The target is chorismate mutase from Streptomycetaceae.

Target sequence: MLLGPEPRGTTPQETPNMSTDTGTETLISTARERIDALDEQIIALVQERMGVSAEIQRTRIESGGRRVHLSREMEVLNHYSDALGKPGTALAMTLLELCRGRV

Starting minibinder: SERETRQALREAVGRFRAGPSRATARELFAGIARVGREMDADEGQELHDFFTMMVNLVNAMETPGEKKRAADYTYNAIVELLDELAQ

Structure prediction before any mutation:
């Protein structure tokens, strides 16, 4: 959590006595920028997954099949659980719901 | 009738979602079995395996919020399947 004053560009120049705090602030800010970039990539991949799932569901419906495939959902839940543990299972449940229901 | 059996399952999964417990899971298993007998054998087994996995997941969750999340997922998946079968 950032509770400090306004971000860069509007603050007075830092004092020499604060070089350690400035260095730590820069390291944290840089890491947060990396996290933000990763989150953008994750969101884009989820949206792409939603699109691919919609294409599969459309094809199944057009072929007279069903769009809900519980065996496939179990496979995905297991895959995420194996890779990321229980929090990964919860993530997979959310992904499957995002991808399943909007035909 | 199939409509009555499917409606009973919808109600059972709603009760499971509202309060996951041994009793609500037992009622849901019974509903799953009845609907499964109206499906081909592979589809019926798939439905049973899914619910078995979901009960195991709910039991493995450590917090009420996690259990609710898994129960919500279970509810949504079964209701979506039932809606599709009704088409």
């Amino acid at each position: 959590m950032l509770l400090g004053p306004e971000p860069r560009g509007t603050t007075p120049q830092e004092t020499p006595n604060m070089s350690t705090d400035t260095g730590t602030e820069t390291l944290i800010s840089t890491a947060r920028e990396r996290i933000d970039a990763l989150d953008e990539q994750i969101i884009a991949l989820v949206q792409e997954r939603m699109g691919v799932s919609a294409e599969i569901q459309r094809t199944r419906i057009e072929s007279g099949g069903r769009r809900v495939h519980l065996s496939r959902e179990m496979e995905v839940l297991n895959h995420y659980s194996d890779a990321l543990g229980k929090p990964g299972t919860a993530l997979a449940m959310t992904l499957l719901e995002l991808c399943r229901g909007r035909v | 009738s199939e409509r009555e059996t499917r409606q009973a399952l919808r109600e059972a999964v709603g009760r499971f979602r509202a309060g996951p417990s041994r009793a609500t899971a037992r009622e849901l298993f019974a509903g799953i079995a009845r609907v499964g007998r109206e499906m081909d054998a592979d589809e019926g087994q798939e439905l049973h395996d899914f619910f078995t996995m979901m009960v195991n997941l709910v039991n493995a969750m450590e917090t009420p919020g996690e259990k609710k999340r898994a129960a919500d997922y279970t509810y949504n998946a079964i209701v979506e399947l039932l809606d599709e079968l009704a088409q």

Every structure and binding outcome here is a computed prediction, and none has been measured in the lab.

Does pairing F50I with A70L in the binder favour binding or disfavour it? The prediction strongly disfavours it. In the parent, meaning the best design so far, F50 rests against target L70 and M74, and A70 against target M93. The mutant cannot be placed reliably on the target. Losing the ring or crowding the alanine's space could each be responsible.

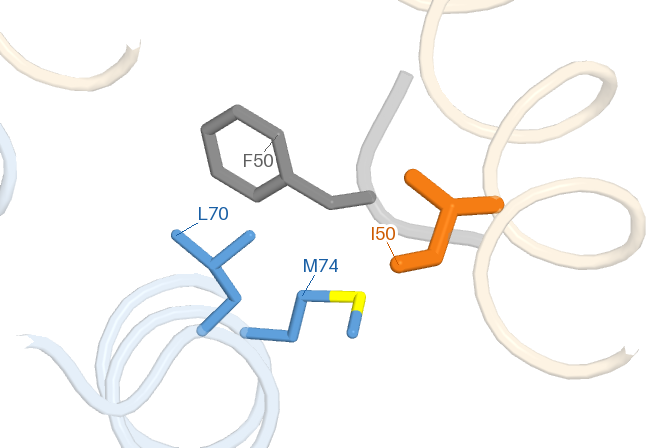
F50I beside target L70 and M74, with the mutant laid onto the parent's pose, the old side chain gray, the new one orange and target residues blue. In every panel, a dashed line is a polar contact in that particular model; the text goes by what most predictions agree on, which may be fewer bonds.

Is R69K with E84M harmful or helpful to the complex? Harmful, as modelled. K69 keeps a hydrogen bond to target T94 but loses arginine's salt bridge to E97. M84 still lies against target R66 and R67, but lacks the carboxylate that hydrogen-bonds to the backbone of R67 and V68. Either loss may matter.

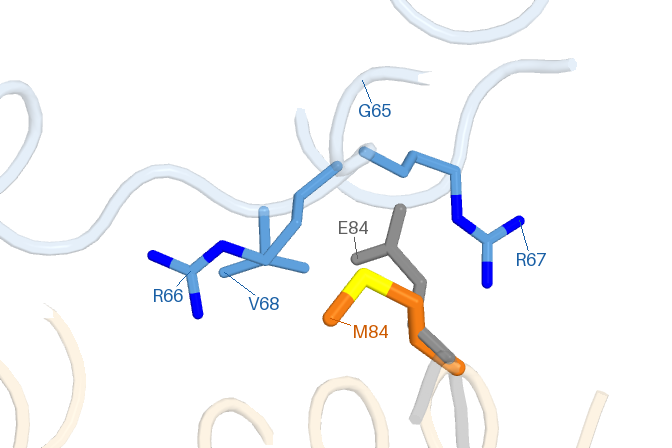
E84M beside target R66, R67 and V68.

Is Y73Q a gain, a loss or a wash? A large predicted loss. Binder Y73 sits among target L77, M93, L96 and E97 and hydrogen-bonds to the target's E73. Glutamine leaves no trustworthy bound arrangement, probably because a slim polar side chain cannot cover this largely hydrophobic patch.

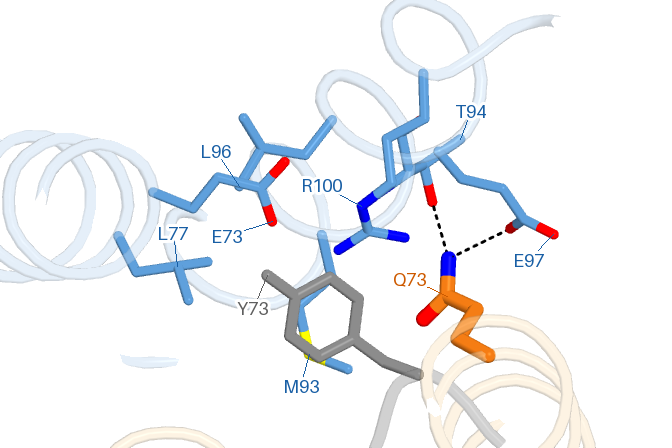
Y73Q among target E73, L77, M93, L96 and E97.

How does A77E with L81E compare with the parent? It is expected to underperform badly. The parent's A77 only grazes target V68, L70, E73 and R100, while its L81 leans on target R66 and V68. The mutant's placement is uncertain, but burying new charges beside hydrophobic residues is a plausible cost.

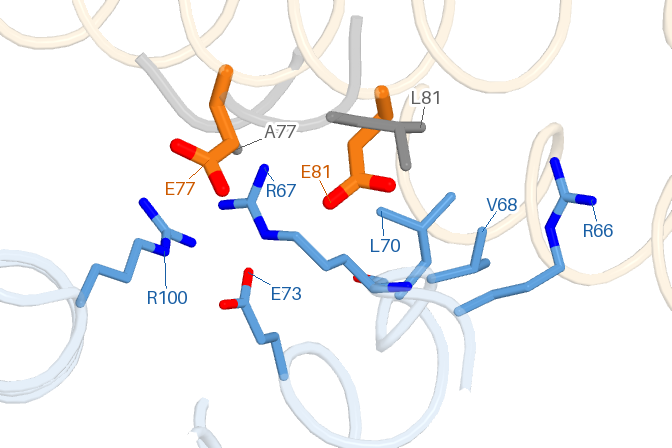
A77E and L81E near target R66, V68, L70, E73 and R100.

Is the mutant carrying E62Y and Y73H an improvement? No, it is predicted to be a long step backward. Binder loop position 62 hardly reaches target K86 either way. H73 hydrogen-bonds to target E97 and the M93 backbone, but loses target E73 and L77, and binder N76 loses its bond to E97. The smaller ring looks the likelier cause.

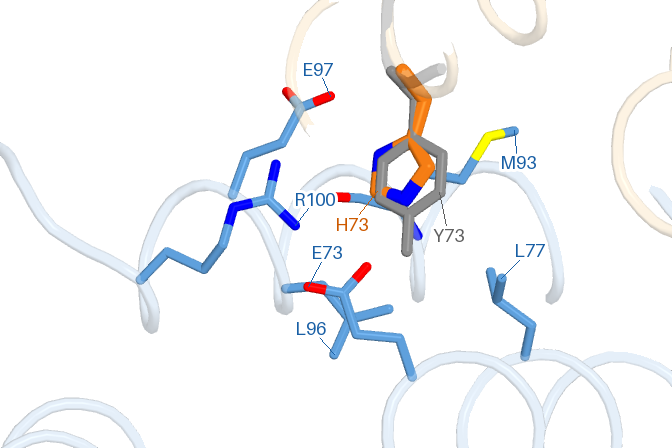
Y73H among target E73, L77, M93, L96 and E97.

What's the binding outcome of Y73F with E84V? A predicted reduction. F73 preserves the ring's packing and reaches target R100, but has no hydroxyl for target E73. V84 touches target R67 without the glutamate's backbone hydrogen bonds, and binder E43 loses its salt bridge to target R66. The two substitutions' effects cannot be separated.

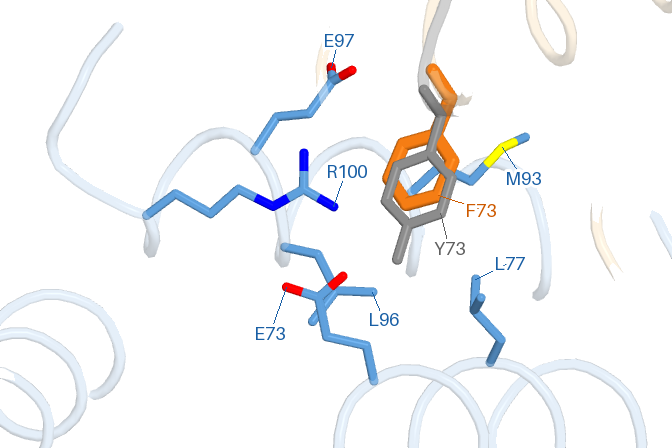
Y73F among target E73, L77, M93 and R100.

Does L57Y favour binding or disfavour it? Neither, the prediction suggests. On the binder's third helix, tyrosine keeps leucine's contact with target T89, adds L77 and hydrogen-bonds to N78, while binder E80 stops packing against target R100. The new contacts bring no clear benefit, and the starting design remains the parent.

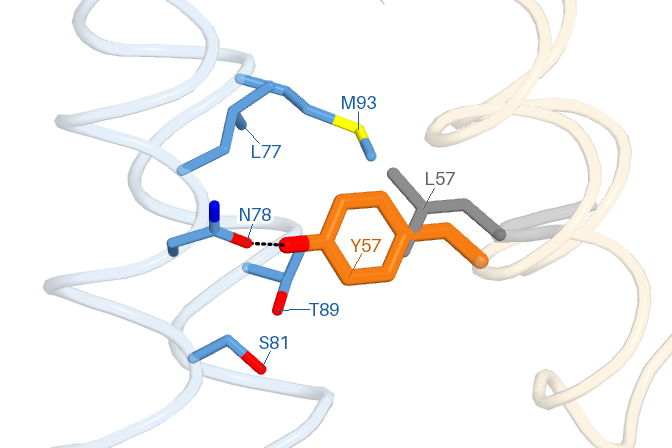
L57Y beside target L77, N78 and T89.

Is R69Q harmful or helpful? Helpful, by prediction. On the binder's fourth helix, glutamine gives up the salt bridge to target E97 but keeps the contact with M93 and the hydrogen bond to T94. It also settles against target A90 and bonds to its backbone, so a shorter, neutral side chain may fit this helix better. R69Q is carried forward.

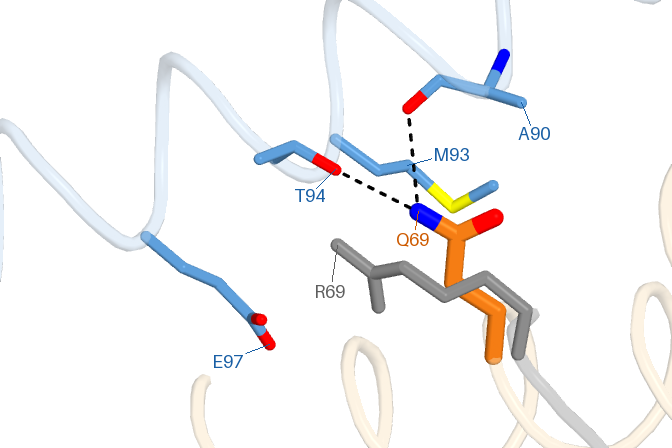
R69Q beside target A90, M93, T94 and E97.

L57I with E80A: gain, loss or wash? A computed gain. I57 touches target T89 just as leucine does. A80 gives up salt bridges to target R67 and R100 and only brushes that area, while binder M61 gains contact with target T89. These contacts don't readily explain the result. Both substitutions join the parent.

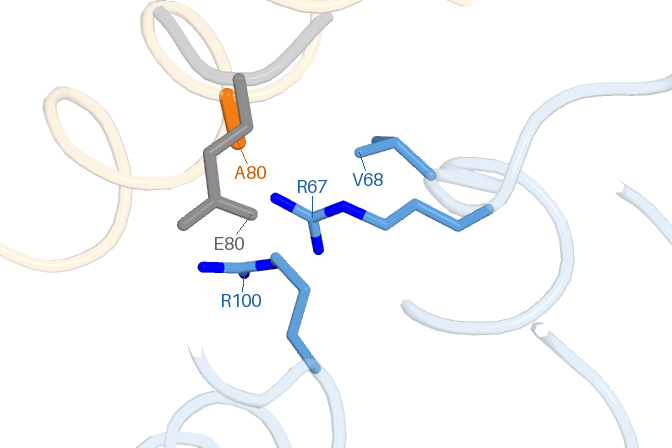
E80A near target R67, V68 and R100.

How does A60V with D72K measure up against this parent? In the prediction, it roughly matches it. V60 keeps its backbone hydrogen bond to target K86 and adds packing there, and K72 turns a marginal contact with target E97 into a salt bridge. Such contacts may be too exposed to water to add much. Neither substitution is kept.

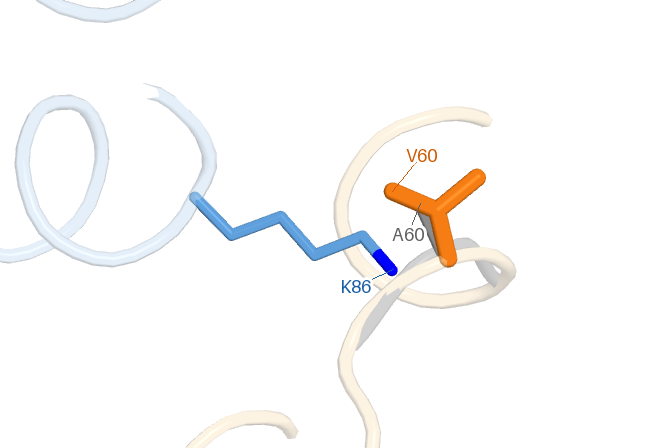
A60V beside target K86.

Is F50L with A60L an improvement on the parent? No, predicted binding falls sharply. The parent's F50 covers target L70 and M74, and its A60 backbone bonds to target K86, whereas the mutant has no dependable docked structure. Both aliphatic replacements of F50 fare poorly, hinting that the ring matters, though each comes with a second substitution.

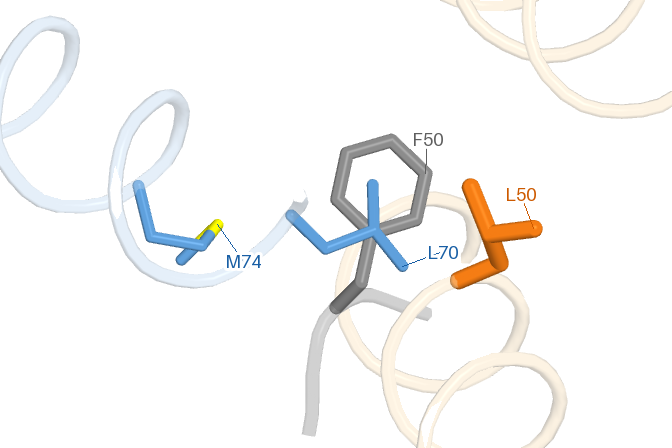
F50L beside target L70 and M74.

What happens to binding with E43I and E84D? It is predicted to improve. I43 trades a salt bridge with target R66 for packing against it. The shorter D84 keeps the hydrogen bonds to the backbone of target R67 and V68 and adds a salt bridge to R67. Binder L81 gains contact with target V68 and L70, while binder E46 lets go of target S71. A closer fit along the target's loop may explain the gain, and both substitutions are carried forward.

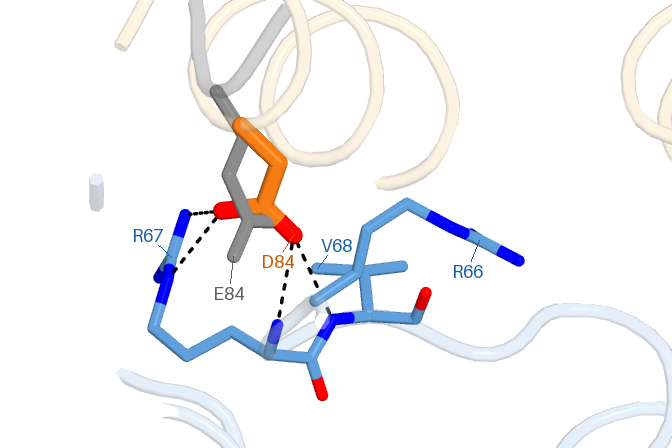
E84D beside target R66, R67 and V68.

Does the reversal I57L favour binding or disfavour it? Neither, as computed. Both side chains rest on target T89, and the parent keeps I57. This suggests that E80A supplies the gain in its pairing with L57I, although the binder now differs elsewhere.

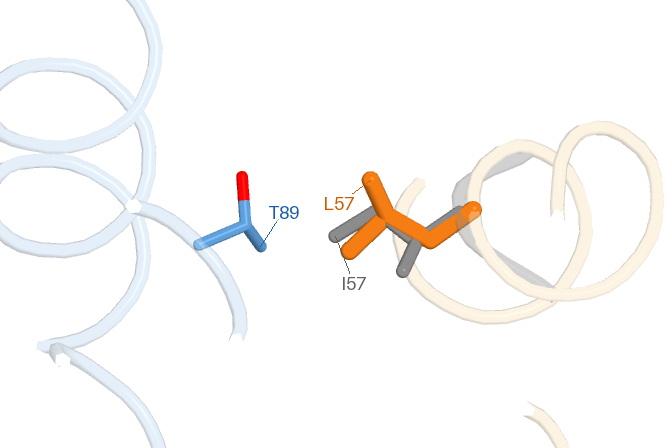
I57L beside target T89.

Does E46L with L85E harm the complex or help it? It is modelled as harmful. L46 lies against target L70 and S71 but forfeits glutamate's salt bridge to R66 and its hydrogen bond to the L70 backbone. E85 forms its own bridge to target R66, which the leucine scarcely reaches, and binder L81 loses target V68. The new bridge apparently does not make up the difference.

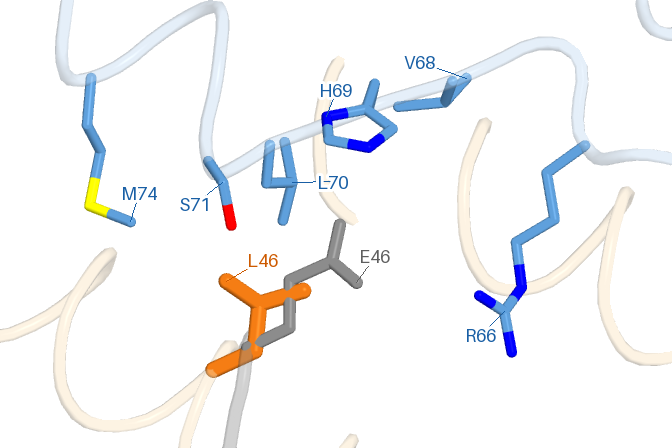
E46L near target R66, L70 and S71.

Is E46K with E62D a gain, a loss or a wash? A predicted loss. D62 preserves the parent's salt bridge to target K86. K46 loses the bonds to target R66 and the L70 backbone, and binder I43 also comes away from R66. Together with the E46L mutant, this points to a preference for an acid at position 46.

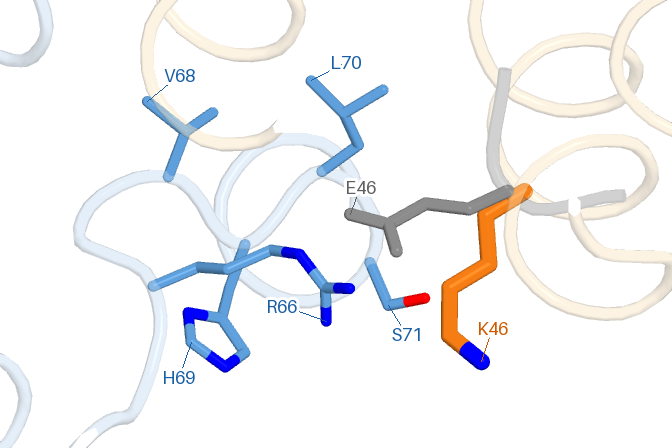
E46K near target R66, L70 and S71.

How does Y73R with D83K fare against the parent? It is expected to bind far less well. R73 contacts target M93 and forms a salt bridge with E97, but loses target L77, L96 and the hydrogen bond to E73. K83 packs against target V103, which the aspartate only skims. The missing tyrosine ring is again the likely problem.

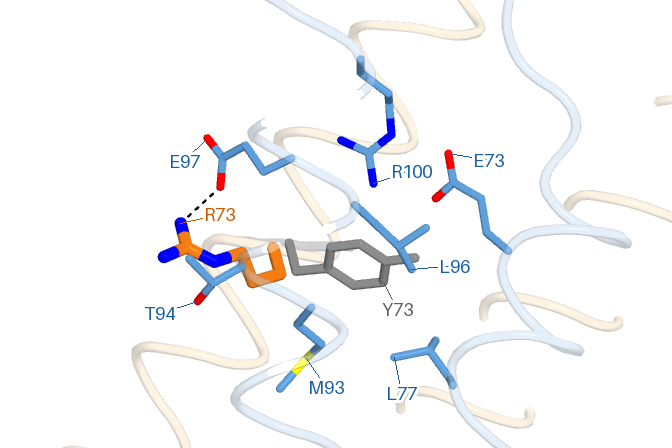
Y73R among target E73, L77, M93, L96 and E97.

The best design overall carries E43I, L57I, R69Q, E80A and E84D. It is predicted to bind far better than the start, with a confidently modelled interface.

Final sequence: SERETRQALREAVGRFRAGPSRATARELFAGIARVGREMDADIGQELHDFFTMMVNIVNAMETPGEKKQAADYTYNAIVALLDDLAQ

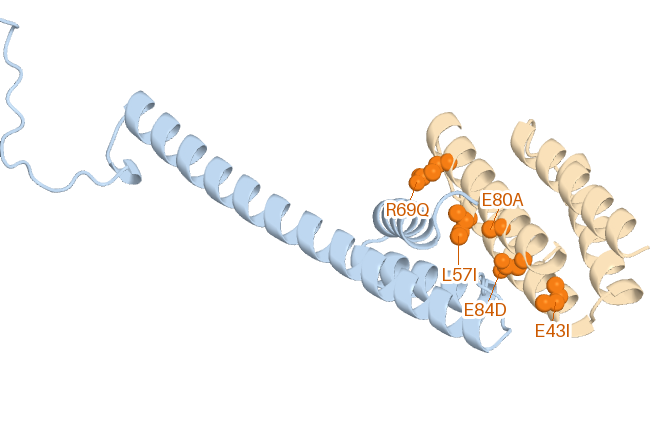
The whole final complex, with the target pale blue, the binder pale orange and side chains that differ from the start as orange spheres.

Against the target's helices, the predictions favour tyrosine at binder position 73, with its ring on target L77, M93 and L96 and its hydroxyl reaching the target's E73. They also favour glutamine over arginine at binder 69, beside target A90 and T94. Phenylalanine at 50 probably matters too, covering target L70 and M74 alongside binder M53, while position 57 accepts leucine, isoleucine or tyrosine.

Along the target's loop around R66 to V68, the evidence comes from paired substitutions. It favours acids at binder 46 and 84 that can hydrogen-bond to the target's backbone, with D84 and I43 the best combination tried, plus alanine at 80 and leucine at 81. The predictions argue against replacing Y73, removing those acids, putting glutamates at both 77 and 81, or trading away the F50 ring while enlarging A60 or A70. They also give no reason to add salt bridges for their own sake, since several mutants gain one without improving, and others improve while giving one up.